User: The target is hemerythrin from Desulfobaculum bizertense: MSAKICWKDEYGLGVECIDEQHRQLVHFIRLMQDAYAKQDIHFLQKAVQDFSSLTEKHFKTEEQYMTRYAYPELEEHVEVHMECKLKAADFLSDGLFDGDMDVFRRLLAYASTWFITHISTADARFCAFMKQQMESEPLT

The starting minibinder is: MSLAERIDEVFSKLEEEYGAVDPEAGLLVRALSNLLAQLLEGASPELRRRIERIVEKQRRRAERERRERRRRRRRRR

In silico complex, binder last:
Amino acid sequence: MSAKICWKDEYGLGVECIDEQHRQLVHFIRLMQDAYAKQDIHFLQKAVQDFSSLTEKHFKTEEQYMTRYAYPELEEHVEVHMECKLKAADFLSDGLFDGDMDVFRRLLAYASTWFITHISTADARFCAFMKQQMESEPLT
Amino acid sequence: MSLAERIDEVFSKLEEEYGAVDPEAGLLVRALSNLLAQLLEGASPELRRRIERIVEKQRRRAERERRERRRRRRRRR
Repeated sequence: MSAKICWKDEYGLGVECIDEQHRQLVHFIRLMQDAYAKQDIHFLQKAVQDFSSLTEKHFKTEEQYMTRYAYPELEEHVEVHMECKLKAADFLSDGLFDGDMDVFRRLLAYASTWFITHISTADARFCAFMKQQMESEPLT
Repeated sequence: MSLAERIDEVFSKLEEEYGAVDPEAGLLVRALSNLLAQLLEGASPELRRRIERIVEKQRRRAERERRERRRRRRRRR
């Protein structure tokens, strides 16, 4: 099992709506890790569905902001999100709705690593771009 | 039948079957169905093939389980 994830202040990117969604995702992965340790299959199955919905909302929020601010790397970022979605579909098909605990273990290891990396790299570049655009376009 | 229609047909039945036994499993089936529909929008030919493989895998699996249920009922008679 990967190390237990927790929110760290250094994950903050300085865009409140994005940071809030990132905190929610990190917190939810931790809840699933704790449930996995307790072998709570039914909670894990429900939590994965809820996590999928939260992730979808988050990706949509990011892509909407990228469109609004004409982010030059929008297409590259969407591809990264699509790769994550495809991986999630593979886990679901491999046995999550059958309660296969090894598949849950692999999903949790993937999710914890993927999200921290994504936040710290791709999302950080986007949020830096967005903050620069917000300073250049005063709200009226 | 379009791939979008196949997704809906296969996974609506599968969701109902899994949900009747375990509501949480039914939710995961719906999550997979929704995710495949999202990925299908603008999908490359390679991505479409990946989606088709997942759909066919789950369709075949569901048919096997239905056949097993019918055989168990016949044996109990």

Reply: All structures and binding outcomes here are computed predictions, not measurements.

User: What does Leu14Ile/Gln38Gly do to the binder?

Reply: Leu14 touches target Phe97, and Gln38 hydrogen-bonds to target Glu56 and Lys85. Predicted binding is reduced. Neither replacement holds a steady contact, so either loss could be responsible.

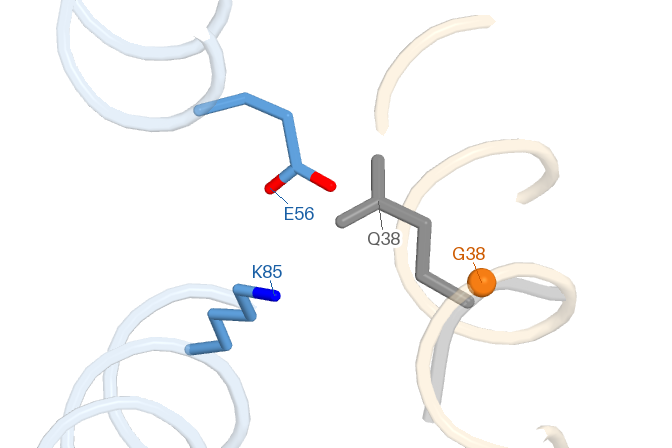
Gln38Gly near target Glu56 and Lys85, with the old side chain gray, the new residue orange and the target blue. Each close-up shows one of several predicted models, with close polar atoms joined by dashes; the text follows the consensus of the predictions, so the two can differ.

User: What about Ala25Tyr/Leu32Met?

Reply: Ala25 rests against target Phe97, and Leu32 against target Ala89, Leu92 and Ser93. Predicted affinity falls sharply. No reliable complex emerges, perhaps because tyrosine overfills the space of a small alanine.

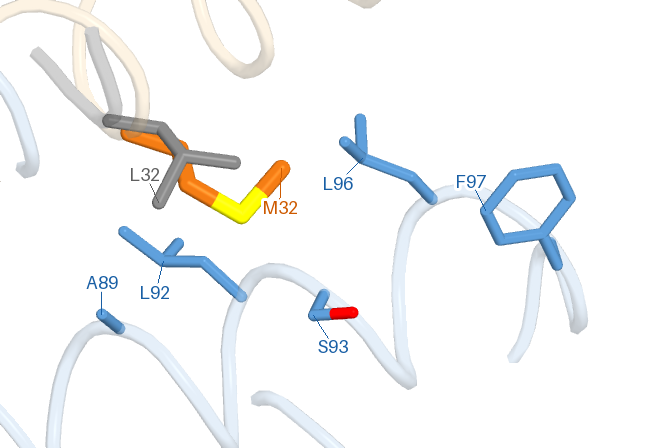
Leu32Met near target Ala89, Leu92 and Ser93.

User: And Leu32Val/Leu39Arg?

Reply: Beyond Leu32 on binder helix 2, Leu39 meets target Met82, Lys85 and Leu86. The calculation strongly disfavors this variant. The binder shifts, with Val32 keeping only target Ala89 and Arg39 only target Met82, suggesting lost nonpolar packing.

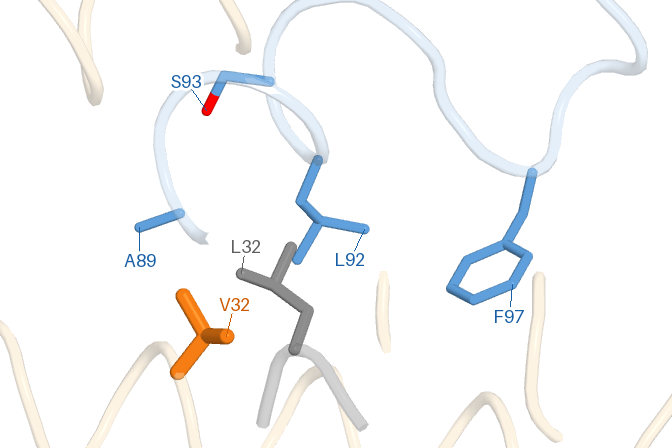
Leu32Val near target Ala89, Leu92 and Ser93.

User: How does Leu28Phe/Leu39Ala fare?

Reply: Leu28 nestles among target Gln45, Val48, Gln49, Leu92, Leu96 and Phe97, while Leu39 covers the target's Met82 patch. Computed binding goes far down. In a shifted complex, Phe28 meets target Gln49, Ser52 and Phe97, and Ala39 only Met82. The ring may fit poorly, and alanine may be too short.

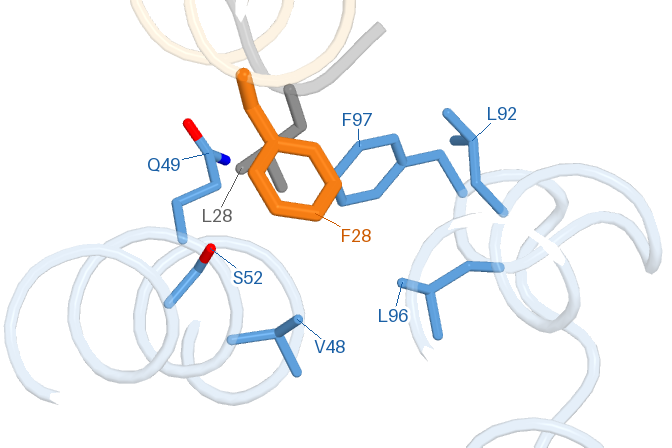
Leu28Phe near target Gln49, Ser52 and Phe97, with the old binder overlaid on the new pose.

User: And Ala25Gly/Leu28Phe?

Reply: Both original residues touch target Phe97. The model makes binding much less likely. Gly25 has no steady contact, and Phe28 lies against target Gln45, Leu92, Leu96 and Phe104. Both leave Phe97, and glycine may also loosen the helix.

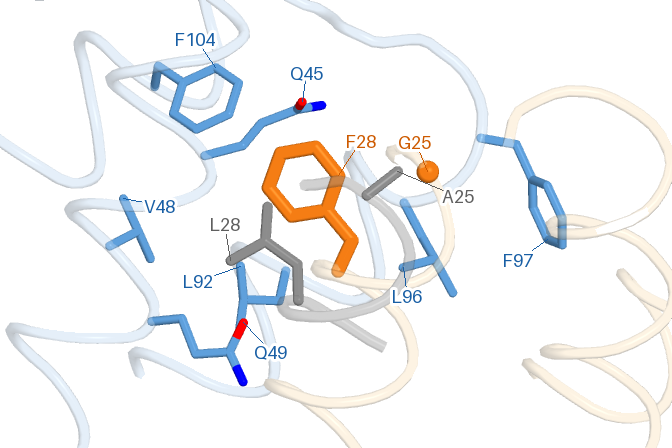
Ala25Gly/Leu28Phe near target Leu96, Phe97 and Phe104.

User: What happens with Leu35Ser/Gln58Asn?

Reply: Leu35 covers target Lys85, Ala88 and Ala89. Gln58, on binder helix 3, hydrogen-bonds to target Ser93 and touches Phe97. Predicted binding is greatly reduced. The binder moves, with Ser35 hydrogen-bonding to target Glu56 and Asn58 to the target backbone at Ala89 and Ser93. These bonds apparently cannot replace the lost packing.

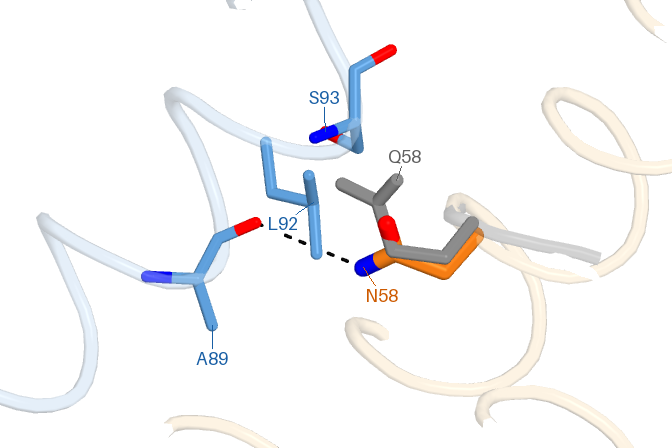
Gln58Asn near target Ala89 and Ser93, with the old binder overlaid on the new pose.

User: And Leu35Ala/Gln58Asp?

Reply: The same contacts around target Lys85 and Ser93 are at stake. Predicted affinity drops steeply, and the binder's placement is uncertain. Alanine offers less nonpolar surface, and aspartate might be repelled by target Asp94.

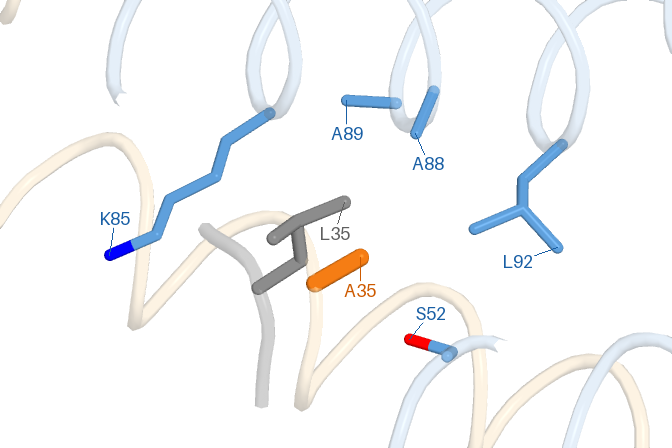
Leu35Ala overlaid on the earlier pose, near target Lys85, Ala88 and Ala89.

User: What about Leu27Val/Leu36Ala?

Reply: Leu27 touches target Gln49, while Leu36 only grazes target Ala89. The pair is heavily disfavored by the calculation, with no dependable complex. Such sparse contacts do not explain the drop.

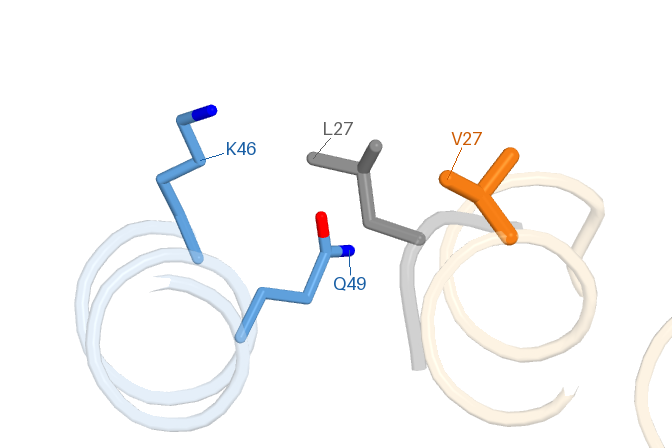
Leu27Val near target Lys46 and Gln49.

User: And Glu24Gly/Leu27Ile?

Reply: Glu24 lies against target His42, Gln45 and Lys46, and Leu27 against Gln49. Predicted binding is essentially unchanged. Gly24 just brushes target Gln45, but Ile27 reaches both Lys46 and Gln49, possibly compensating.

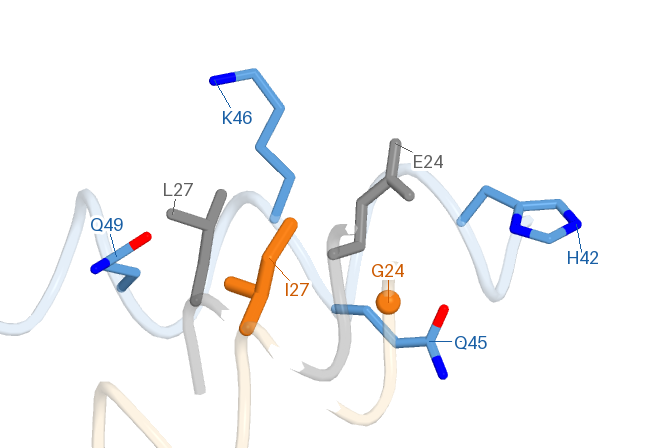
Glu24Gly/Leu27Ile near target His42, Gln45, Lys46 and Gln49.

User: What does Leu35Ile/Lys57Val do?

Reply: Leu35 covers target Lys85, Ala88 and Ala89, while Lys57 bonds to the target's Ser93 backbone and forms a salt bridge with Asp94. Computed binding stays about level. Ile35 keeps target Lys85 and Val57 has no steady partner, so the lysine's bonds seem dispensable.

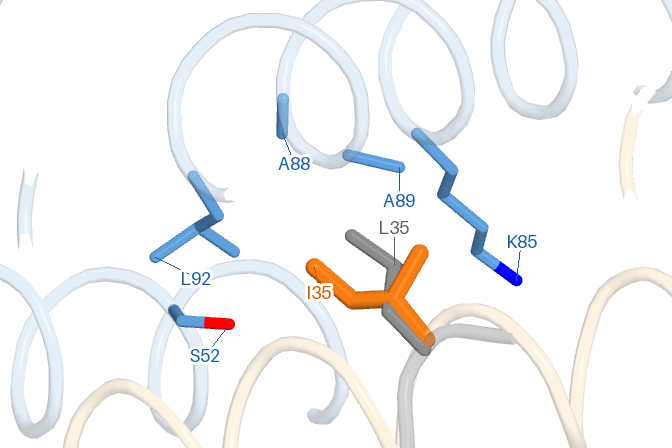
Leu35Ile near target Lys85, Ala88 and Ala89.

User: And Leu28Met/Gln58Leu?

Reply: Leu28 fills the target pocket beside Phe97, and Gln58 hydrogen-bonds to target Ser93. Binding becomes far less likely, by the model. Met28 misses target Val48 and Leu92, and Leu58 touches Ser93 without hydrogen bonding. Either could matter.

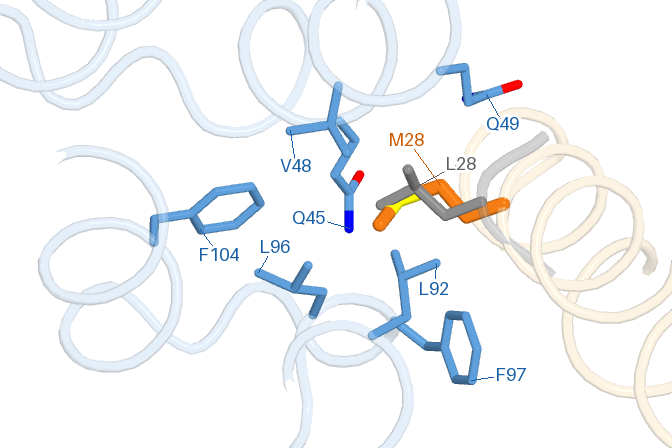
Leu28Met near target Val48, Leu92 and Phe97.

User: How about Arg50Met/Arg61Glu?

Reply: Arg50 touches target Leu86 and pairs with Asp90, while Arg61 pairs with target Asp98. Predicted affinity plunges, leaving no trustworthy arrangement. Removing positive charges and adding a negative one probably suits this acidic stretch poorly.

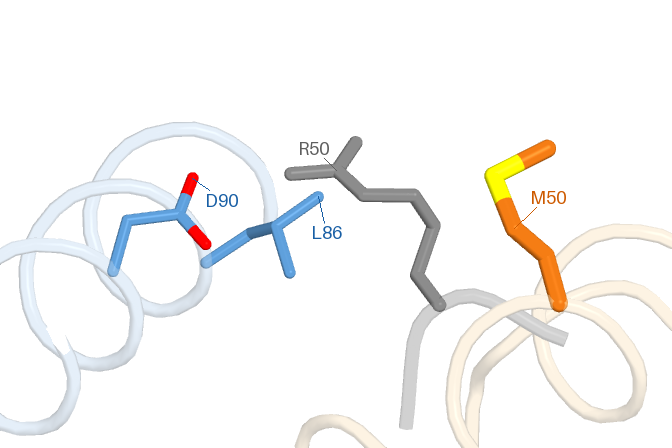
Arg50Met overlaid on the earlier pose, near target Leu86 and Asp90.

User: And Leu35Ile/Gln58Asn?

Reply: In the parent sequence, still the starting design, Leu35 meets target Lys85, Ala88 and Ala89, and Gln58 meets Ser93 and Phe97. Predicted binding is improved, making this variant the parent sequence. Ile35 touches target Lys85 and Asn58 hydrogen-bonds to Ser93, while binder Tyr18 and Arg61 gain packing against target Asp98 and Phe97, respectively. Neither substitution alone earns the credit, but alongside Asn58, isoleucine far outperforms serine, plausibly by keeping position 35 nonpolar.

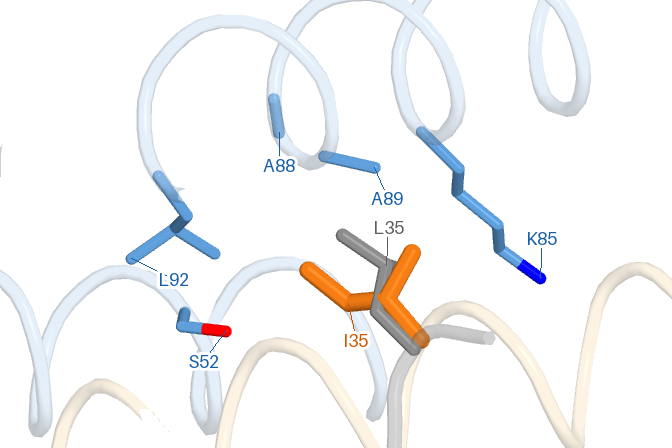
Leu35Ile near target Lys85, Ala88 and Ala89.

User: What happens with Leu32Ile/Gln38His?

Reply: Leu32 contacts target Ala89, Leu92 and Ser93, and Gln38 bonds to target Glu56 and Lys85. Computed binding goes down sharply. Ile32 loses Ala89, His38 only skims Glu56, and binder Tyr18 leaves target Phe97 and Asp98. Altered branching and lost hydrogen bonds may both contribute.

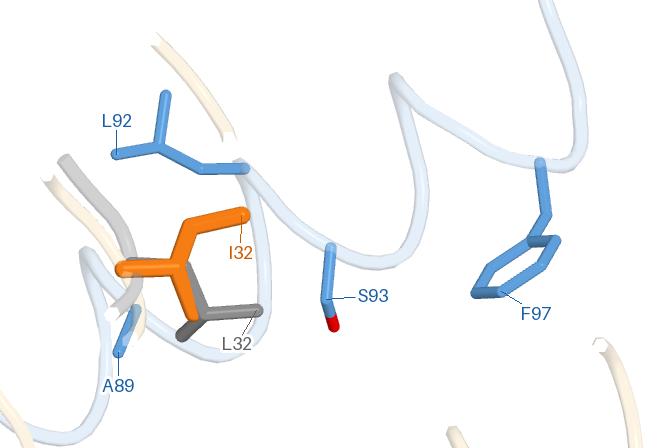
Leu32Ile near target Ala89, Leu92 and Ser93.

User: And Leu28Val/Leu32Tyr?

Reply: Both leucines sit against target Leu92 and its neighbors. The calculation strongly disfavors the change. Tyr32 adds target Phe97, but Val28 loses target Val48, Gln49 and Leu92. Valine may underfill the pocket, or tyrosine may crowd its surroundings.

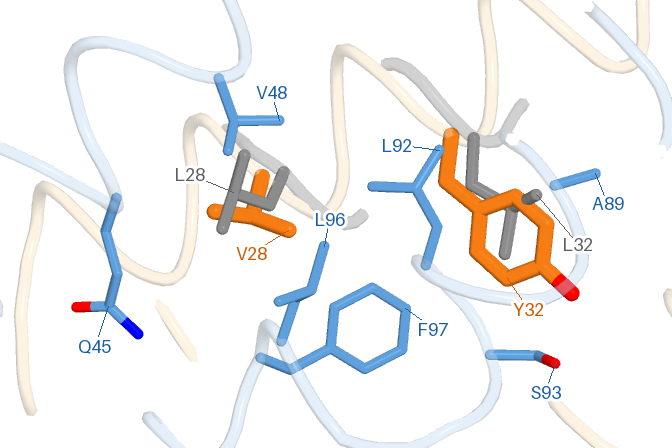
Leu28Val/Leu32Tyr near target Val48, Leu92 and Phe97.

User: What about Ala31Val/Arg50His?

Reply: Ala31 scarcely reaches target Ser52 and Leu92. In this parent sequence, Arg50 touches target Leu86 and pairs with Glu83. Predicted affinity rises, and both substitutions are carried forward. Val31 presses against target Gln49, while His50 keeps Leu86 and hydrogen-bonds to target Asp90. The added packing, the new bond or both may help.

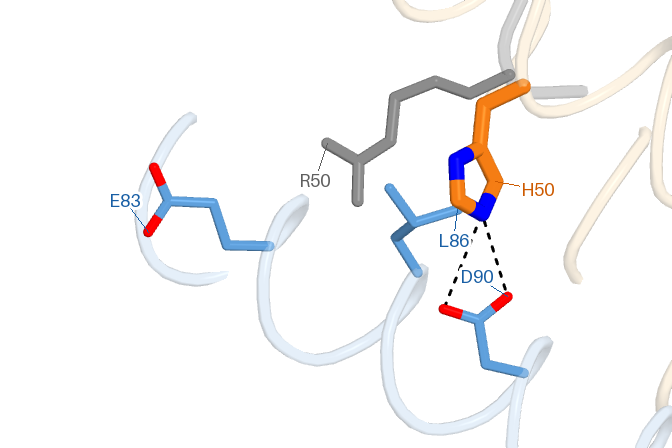
Arg50His near target Glu83, Leu86 and Asp90.

User: And Glu24Asp/Leu27Gly?

Reply: Glu24 now touches target Lys46 and hydrogen-bonds to Gln49, which binder Leu27 also contacts. Predicted binding hardly moves, so the parent sequence stays. Asp24 keeps both partners, Gly27 grazes Gln49, and binder Asp22 gains a hydrogen bond to target His42. This edge appears adaptable.

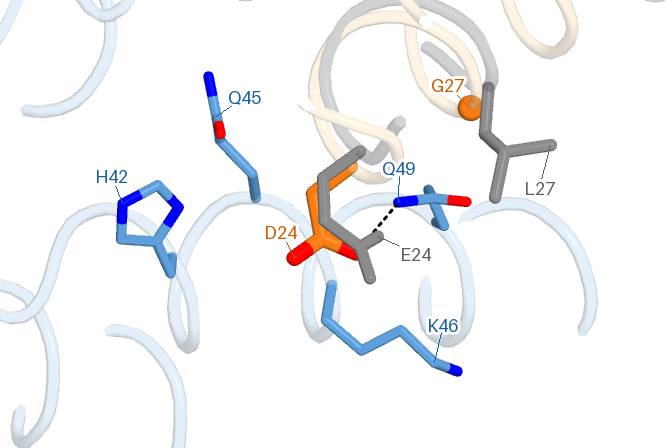
Glu24Asp/Leu27Gly near target His42, Lys46 and Gln49.

User: How does Tyr18Phe/Glu24Asp fare?

Reply: Tyr18, on binder helix 1, lies against target Phe97 and Asp98 and hydrogen-bonds to the latter. Glu24 meets target Lys46 and Gln49. Computed binding falls steeply, with no reliable placement. Since Asp24 is tolerated alongside Gly27, the missing tyrosine hydroxyl is the likelier cause.

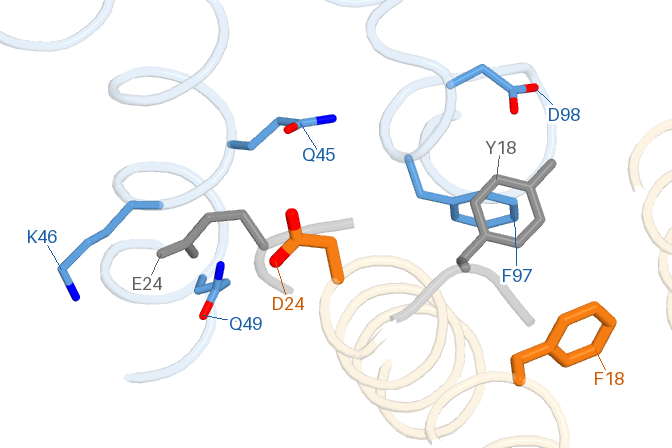
Tyr18Phe/Glu24Asp overlaid on the earlier pose, near target Lys46, Gln49, Phe97 and Asp98.

User: Which design is best overall, and what does this target want?

Reply: The best predicted design carries Ala31Val/Leu35Ile/Arg50His/Gln58Asn: MSLAERIDEVFSKLEEEYGAVDPEAGLLVRVLSNILAQLLEGASPELRRHIERIVEKNRRRAERERRERRRRRRRRR

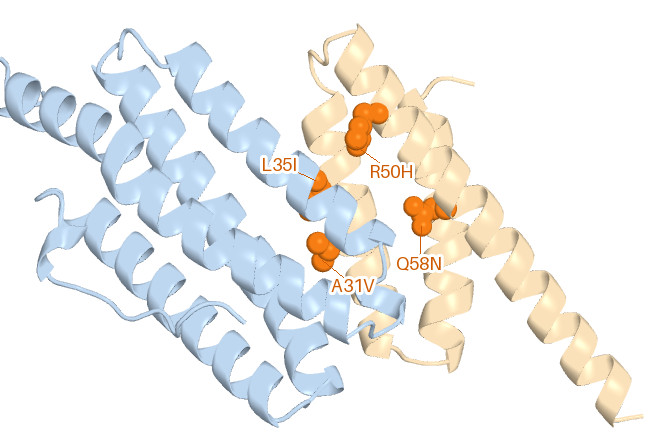
The final complex, with the target pale blue, the binder pale orange and the substituted side chains as orange spheres.

The predictions favor a nonpolar face on binder helix 2: leucines at 28 and 32 around target Leu92, leucine at 39 by target Met82 and Leu86, isoleucine or leucine at 35, and a small alanine at 25 against target Phe97. Around that face, they favor hydrogen bonds from Tyr18 to target Asp98, Gln38 to target Glu56 and Lys85, and an amide at 58 to target Ser93. Val31 and His50 are favored as a pair.

Binder positions 24, 27 and 57 accept some changes. The calculation disfavors variants that reshape Leu28 or Leu32, put small or polar residues at 35 or 39, or add acids at 58 or 61, although paired substitutions leave each individual contribution uncertain.